# Substitutions in a minibinder against a phage gp6-like connector protein

The target was a phage gp6-like head-tail connector protein from Alphaproteobacteria: MVDLVTVEEANDHLRLDLEGNDDEFDDERLPDLELKIAQASDIVVGYLKKPDNTWTAQSVPPAIKAATLLVLSALWEDREGTGDGDFLRPDGAVARLLVRHRDPAIA

The starting design was a 90-residue minibinder: RSRLERLIDRSRLSLSYAVAAAIDIVAEGSPYAYEEAIEELSEFLRDTGDDEILEAAAEEKGLEITSDPSENFYRLAEFIYEYMRDPVLQ

Predicted starting complex, target first:
Amino acid sequence: MVDLVTVEEANDHLRLDLEGNDDEFDDERLPDLELKIAQASDIVVGYLKKPDNTWTAQSVPPAIKAATLLVLSALWEDREGTGDGDFLRPDGAVARLLVRHRDPAIA
Amino acid sequence: RSRLERLIDRSRLSLSYAVAAAIDIVAEGSPYAYEEAIEELSEFLRDTGDDEILEAAAEEKGLEITSDPSENFYRLAEFIYEYMRDPVLQ
């Protein structure tokens, strides 16, 4: 399973400032962020039913990357009790971003 | 650098991907592709951004702020779409 977003992209998206006052990612939250990145990537790949994809963080289509960042945000905020628990709802931003990459047979 | 530009730069990577997704939708060429693309981008902005970007755009670019948050973010998305798809204009 390949992560669809990088730590740098996640740091920008979530505004975590993991590097603090230098250019190194040495924040104690990094292991949990890496876990959530993997979880968000798995959720998006599973939603699309594309376990055999050849994507990397550098090659993934922009809509899928954007959707992964939104899923990541929901997972990250869930650990703090503020997350969107229904982030895969059909009328939500994630579902709309993924619609063009979705297998029509998805039930 | 202006305040608006600094706020955009804080999330430039994620915003660039959302704008790229919108560009792909416009390229599909349907009669409503632009409106659909901007609605998708507006939902992304609303989901990830805070009111700081919207407020800075209102102050610096004259975007009207209404009582309808969906309308406000739609207009912001129109601005962000043009701003980020043409880096020469930045």

The binder laid its first two helices across a largely helical site. There the target offered nonpolar surface at Pro62, Ala63 and Leu70, a polar stretch comprising Glu9, Asp12, His13 and Arg15, and a basic patch at Arg96 and Arg100. All structures and binding effects described here were computed, not measured.

## Mutant 1

With phenylalanine in place of Ala21, the binder was predicted to bind far less avidly than the starting design. The helix 1 alanine had nestled against target Pro62 and Ala63, probably leaving no room for a ring. The mutant had no reliable placement and was dropped.

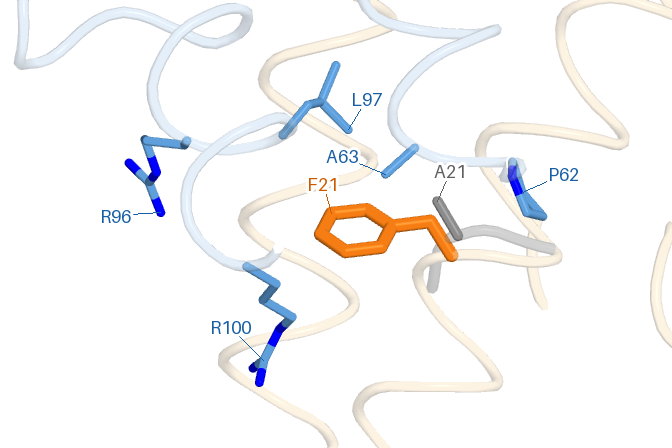
Phenylalanine (orange) in place of Ala21 (gray), with target Pro62, Ala63, Arg96, Leu97 and Arg100 in blue. The close-ups each come from a single predicted structure, whose polar contacts are dashed; the text goes by what most predictions agree on, which may be fewer bonds.

## Mutant 2

Applied to the starting design, histidine in place of Arg10 was computed to be binding-neutral and was not kept. In helix 1, it traded a like-charge approach to target Arg15 for a hydrogen bond, while binder Glu40 lost touch with target Arg96. These effects may have cancelled.

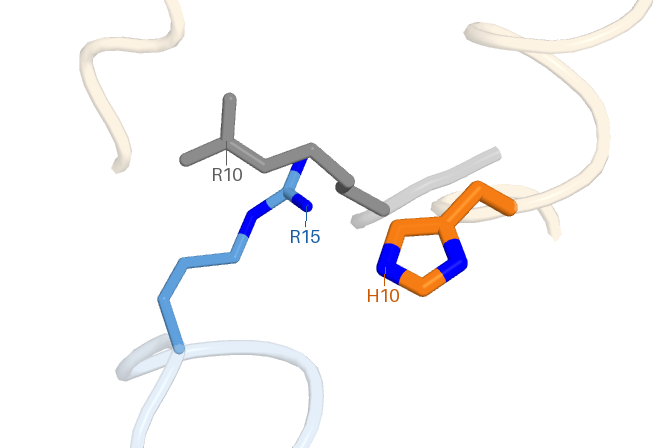
Histidine in place of Arg10, with target Arg15.

## Mutant 3

Glutamine in place of Tyr17, with tryptophan in place of Glu40, signalled a predicted affinity loss. Tyr17 had hydrogen-bonded to target Glu9 and leaned on target Lys65, while Glu40, in helix 2, met target Arg96. No dependable pose emerged to show which substitution was responsible, and both were dropped.

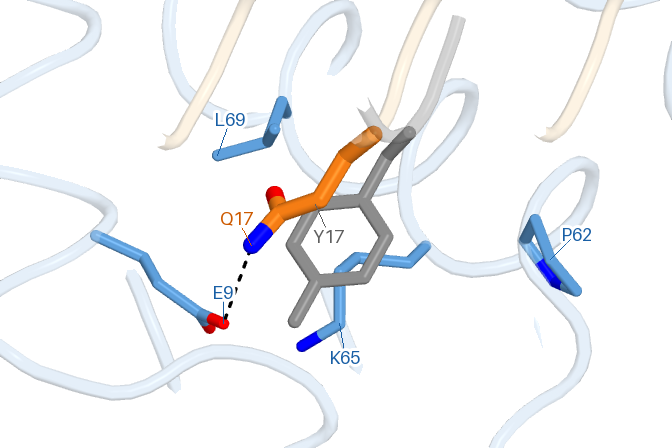
Glutamine in place of Tyr17, with target Glu9, Pro62, Lys65 and Leu69.

## Mutant 4

When leucine in place of Ala21 and histidine in place of Thr48 were introduced, the predicted verdict was severe impairment. The mutant could not be placed with confidence and was discarded. Thr48, in helix 2, had only grazed target Leu70, so crowding at binder position 21 seemed the likelier cause, though it was not isolated.

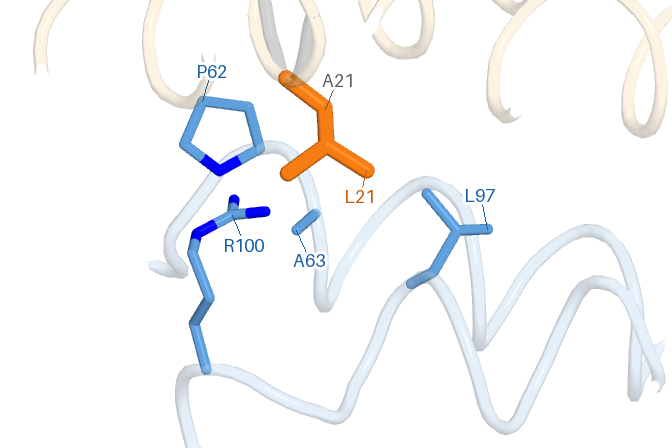
Leucine in place of Ala21, laid onto the earlier pose, with target Pro62, Ala63, Leu97 and Arg100.

## Mutant 5

Carrying arginine in place of Ser11, the binder formed a stronger predicted interaction and became the working design. The local chemistry did not explain this: a helix 1 hydrogen bond to target Arg15 gave way to packing between like charges. The benefit may have come from new backbone hydrogen bonds linking binder Arg12 and Ser14 to target Asp12.

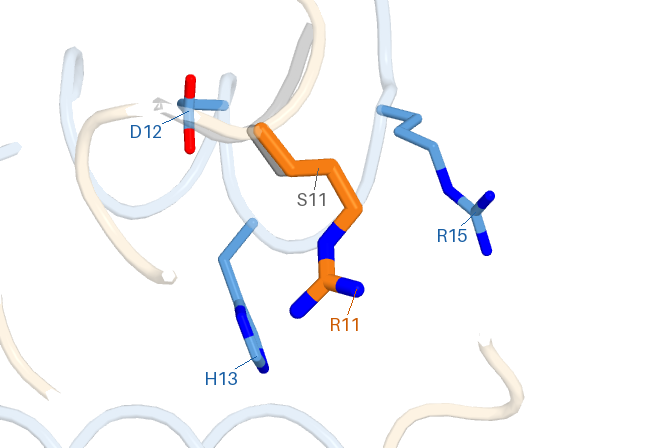
Arginine in place of Ser11, with target Asp12, His13 and Arg15.

## Mutant 6

Tyrosine in place of Ala21, with isoleucine in place of Asp24, was modelled as destabilizing for binding and set aside. Both helix 1 positions left target Pro62 as the binder adopted a different pose. Tyr21 now met the target's Tyr47, Leu97, Leu98 and His101, and Ile24 its Tyr47, Ile64 and Ala67. The original pose apparently could not accommodate the bulk.

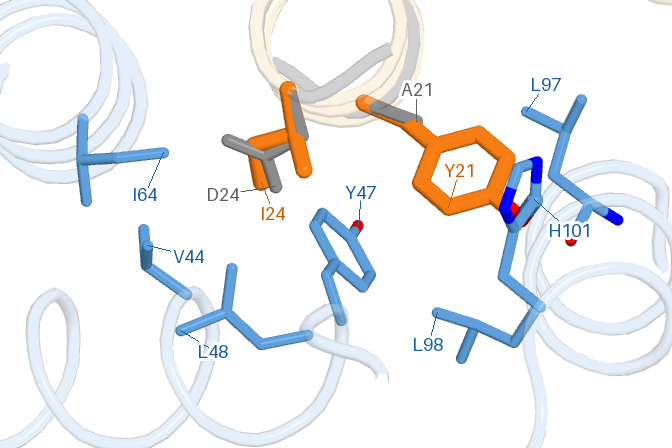
Tyrosine and isoleucine in place of Ala21 and Asp24, with the old binder laid onto the new pose near target Tyr47, Ile64, Leu97, Leu98 and His101.

## Mutant 7

The mutant with glutamate in place of Arg11 was expected to bind far less avidly than the working design, so arginine stayed. An acid near target Arg15 looked complementary, yet no convincing complex formed. Charge pairing alone evidently did not govern this position.

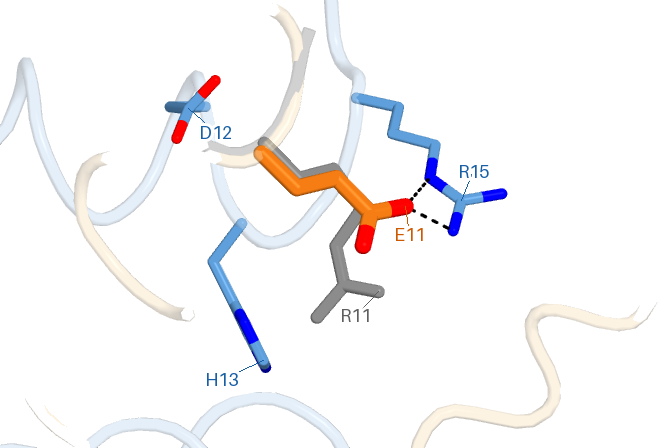
Glutamate in place of Arg11, with target Asp12, His13 and Arg15.

## Mutant 8

Applied together, methionine in place of Ser14 and glycine in place of Glu39 disfavored predicted binding and were dropped. Methionine reached target Ala66, Leu69 and Leu70, but hydrogen bonds to target Asp12 and His13 vanished, as did binder Arg11's contact with target Arg15. Glycine removed a salt bridge to target Arg96 and may have loosened helix 2. Either substitution could have done the harm.

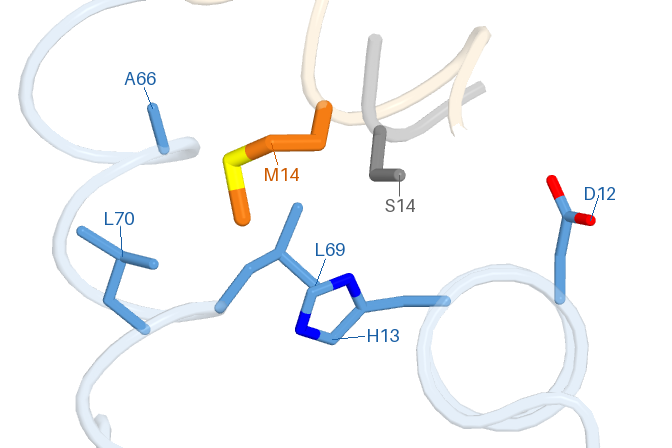
Methionine in place of Ser14, with target Asp12, His13, Ala66, Leu69 and Leu70.

## Mutant 9

Arginine in place of Glu43 pointed to a loss of computed affinity and was not retained. This helix 2 arginine hydrogen-bonded to the backbone of target Asp91, but replaced a salt bridge to target Arg96 with probable repulsion. Binder Glu39 lost its bridge to the same residue.

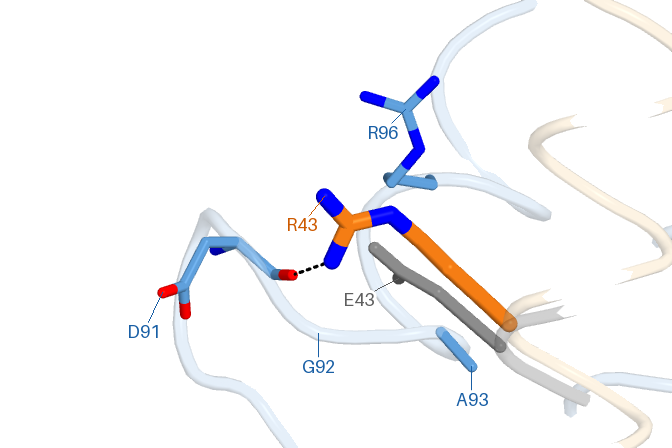
Arginine in place of Glu43, with target Asp91, Gly92, Ala93 and Arg96.

## Mutant 10

With lysine in place of Glu28 and arginine in place of Glu43, the prediction was severe impairment. The glutamates had paired with target Arg100 and Arg96, respectively. Reversing both charges presumably repelled that basic patch; no credible pose remained, and the working design stood.

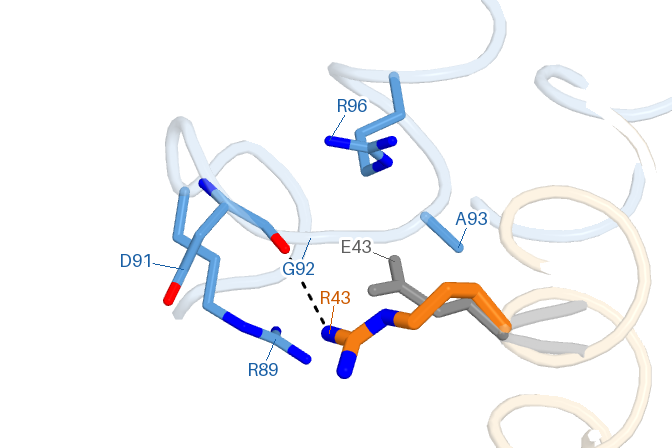
Arginine in place of Glu43, with target Arg89, Asp91, Gly92, Ala93 and Arg96.

## Mutant 11

Carrying threonine in place of Glu40 and glutamate in place of Asp47, the binder made a stronger modelled interaction, and both helix 2 substitutions were kept. Thr40 touched target Arg96 and Leu97, where Glu40 had by then met only the latter. Asp47 had lain near the like-charged target Asp84, whereas the longer glutamate made a salt bridge to target Arg89 and a hydrogen bond to the backbone of target Ala93. Their contributions could not be separated.

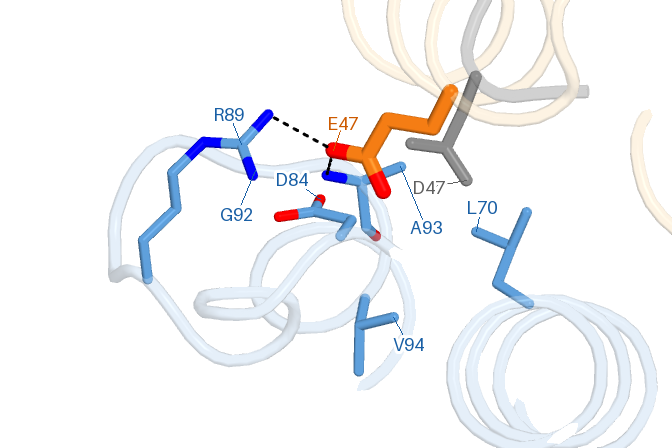
Glutamate in place of Asp47, with target Leu70, Asp84, Arg89 and Ala93.

## Mutant 12

Leucine in place of Glu43 was computed to stabilize binding and joined the working design. By now the glutamate rested against target Ala93 and Arg96 without a salt bridge, so a nonpolar side chain on that alanine plausibly fitted better. Elsewhere, binder Leu13 met target Glu8, and binder Asp50 paired with target Arg15.

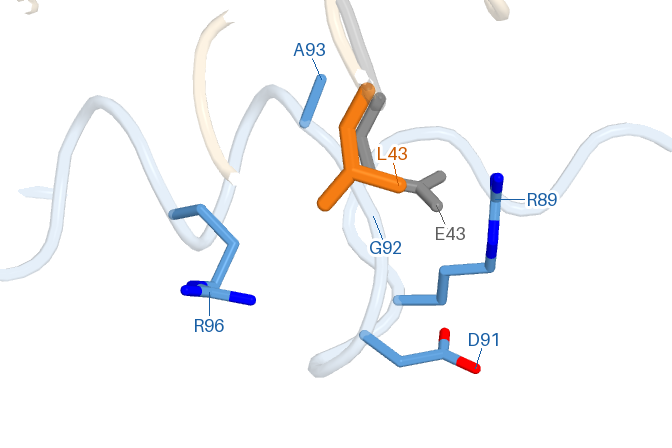
Leucine in place of Glu43, with target Arg89, Asp91, Gly92, Ala93 and Arg96.

## Mutant 13

The mutant with glutamine in place of Glu39 was predicted to bind about as well as the working design, which stayed unchanged. Glutamine only brushed target Arg96, and binder Asp50 parted from target Arg15, suggesting that neither salt bridge was essential.

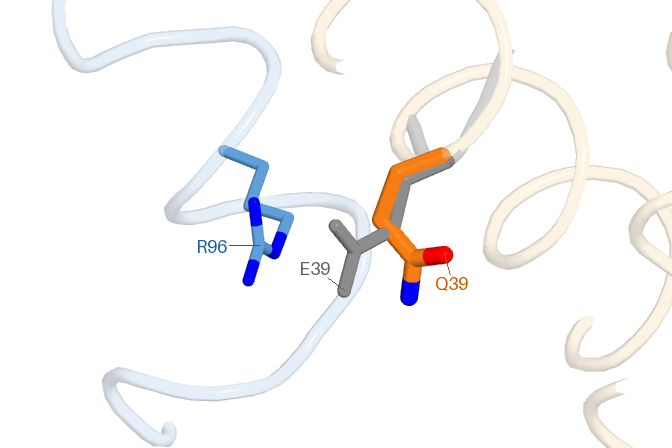
Glutamine in place of Glu39, with target Arg96.

## Mutant 14

Applied to the working design, histidine in place of Glu28 was neutral for modelled binding and was not adopted. This helix 1 position still lay against target Arg100, and a hydrogen bond seemed an adequate substitute for the salt bridge.

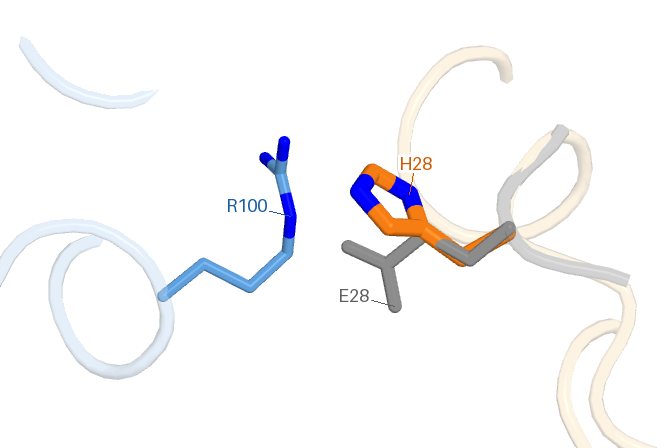
Histidine in place of Glu28, with target Arg100.

## Mutant 15

Glycine in place of Thr66 registered little change in predicted affinity and was left out. Neither residue in this binder loop made lasting contact with the target.

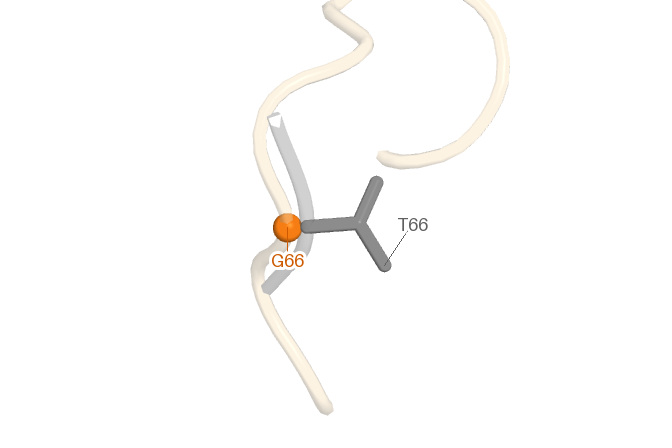
Glycine in place of Thr66, with no target residue near enough to draw.

## Mutant 16

When lysine in place of Arg85 was introduced, computed binding was essentially unchanged, and arginine stayed. Neither side chain engaged the target steadily from helix 4, and contact shifts elsewhere had no evident net effect.

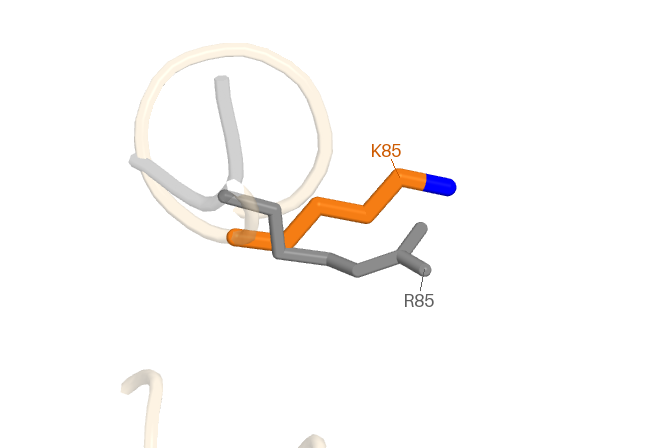
Lysine in place of Arg85, with no target residue near enough to draw.

## Mutant 17

Carrying tryptophan in place of Tyr17 and serine in place of Thr48, the binder formed a stronger predicted interaction, and both were kept. Tryptophan preserved the hydrogen bond to target Glu9 and the packing against target Lys65, while its larger ring also reached target Pro62. Position 48, previously skimming target His13 and Leu70, gained a backbone hydrogen bond to target Arg15, and binder Arg10 paired with target Asp17. Either substitution could have supplied the gain.

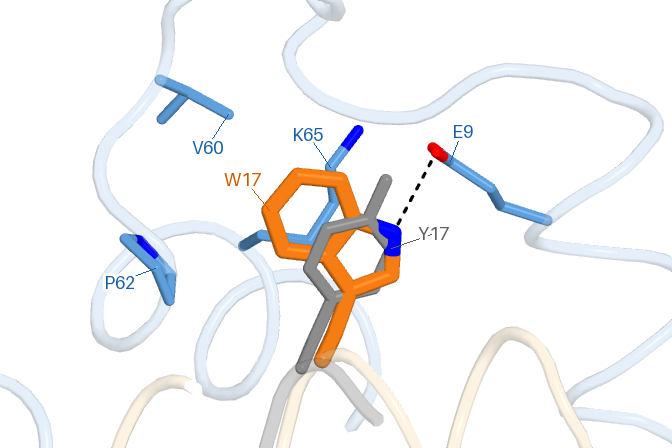
Tryptophan in place of Tyr17, with target Glu9, Val60, Pro62 and Lys65.

## The final design and what the target wants

The best design combined Arg11, Trp17, Thr40, Leu43, Glu47 and Ser48, and ranked far above the start in predicted binding: RSRLERLIDRRRLSLSWAVAAAIDIVAEGSPYAYEEAIETLSLFLRESGDDEILEAAAEEKGLEITSDPSENFYRLAEFIYEYMRDPVLQ

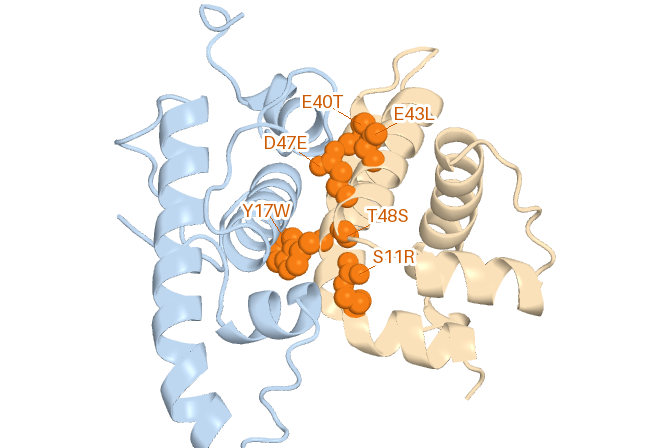
The final complex, with the target pale blue, the binder pale orange and side chains that differ from the start as orange spheres.

On binder helix 1, the predictions favored a small residue at position 21, against target Pro62 and Ala63, and arginine over serine or glutamate at 11. The best design also had a hydrogen-bonding aromatic at 17 and serine at 14, beside target Asp12 and His13. Facing target Arg100, position 28 accepted glutamate or histidine.

On helix 2, they favored leucine at 43, against target Ala93, and threonine at 40 together with a glutamate at 47 that reached target Arg89. Serine suited 48, and 39 did not need its charge. The preferences at 14, 17, 40, 47 and 48 rested only on paired substitutions.

The predictions argued against bulk at binder position 21, glutamate at 11, and positive charge facing the target's Arg96 and Arg100 patch.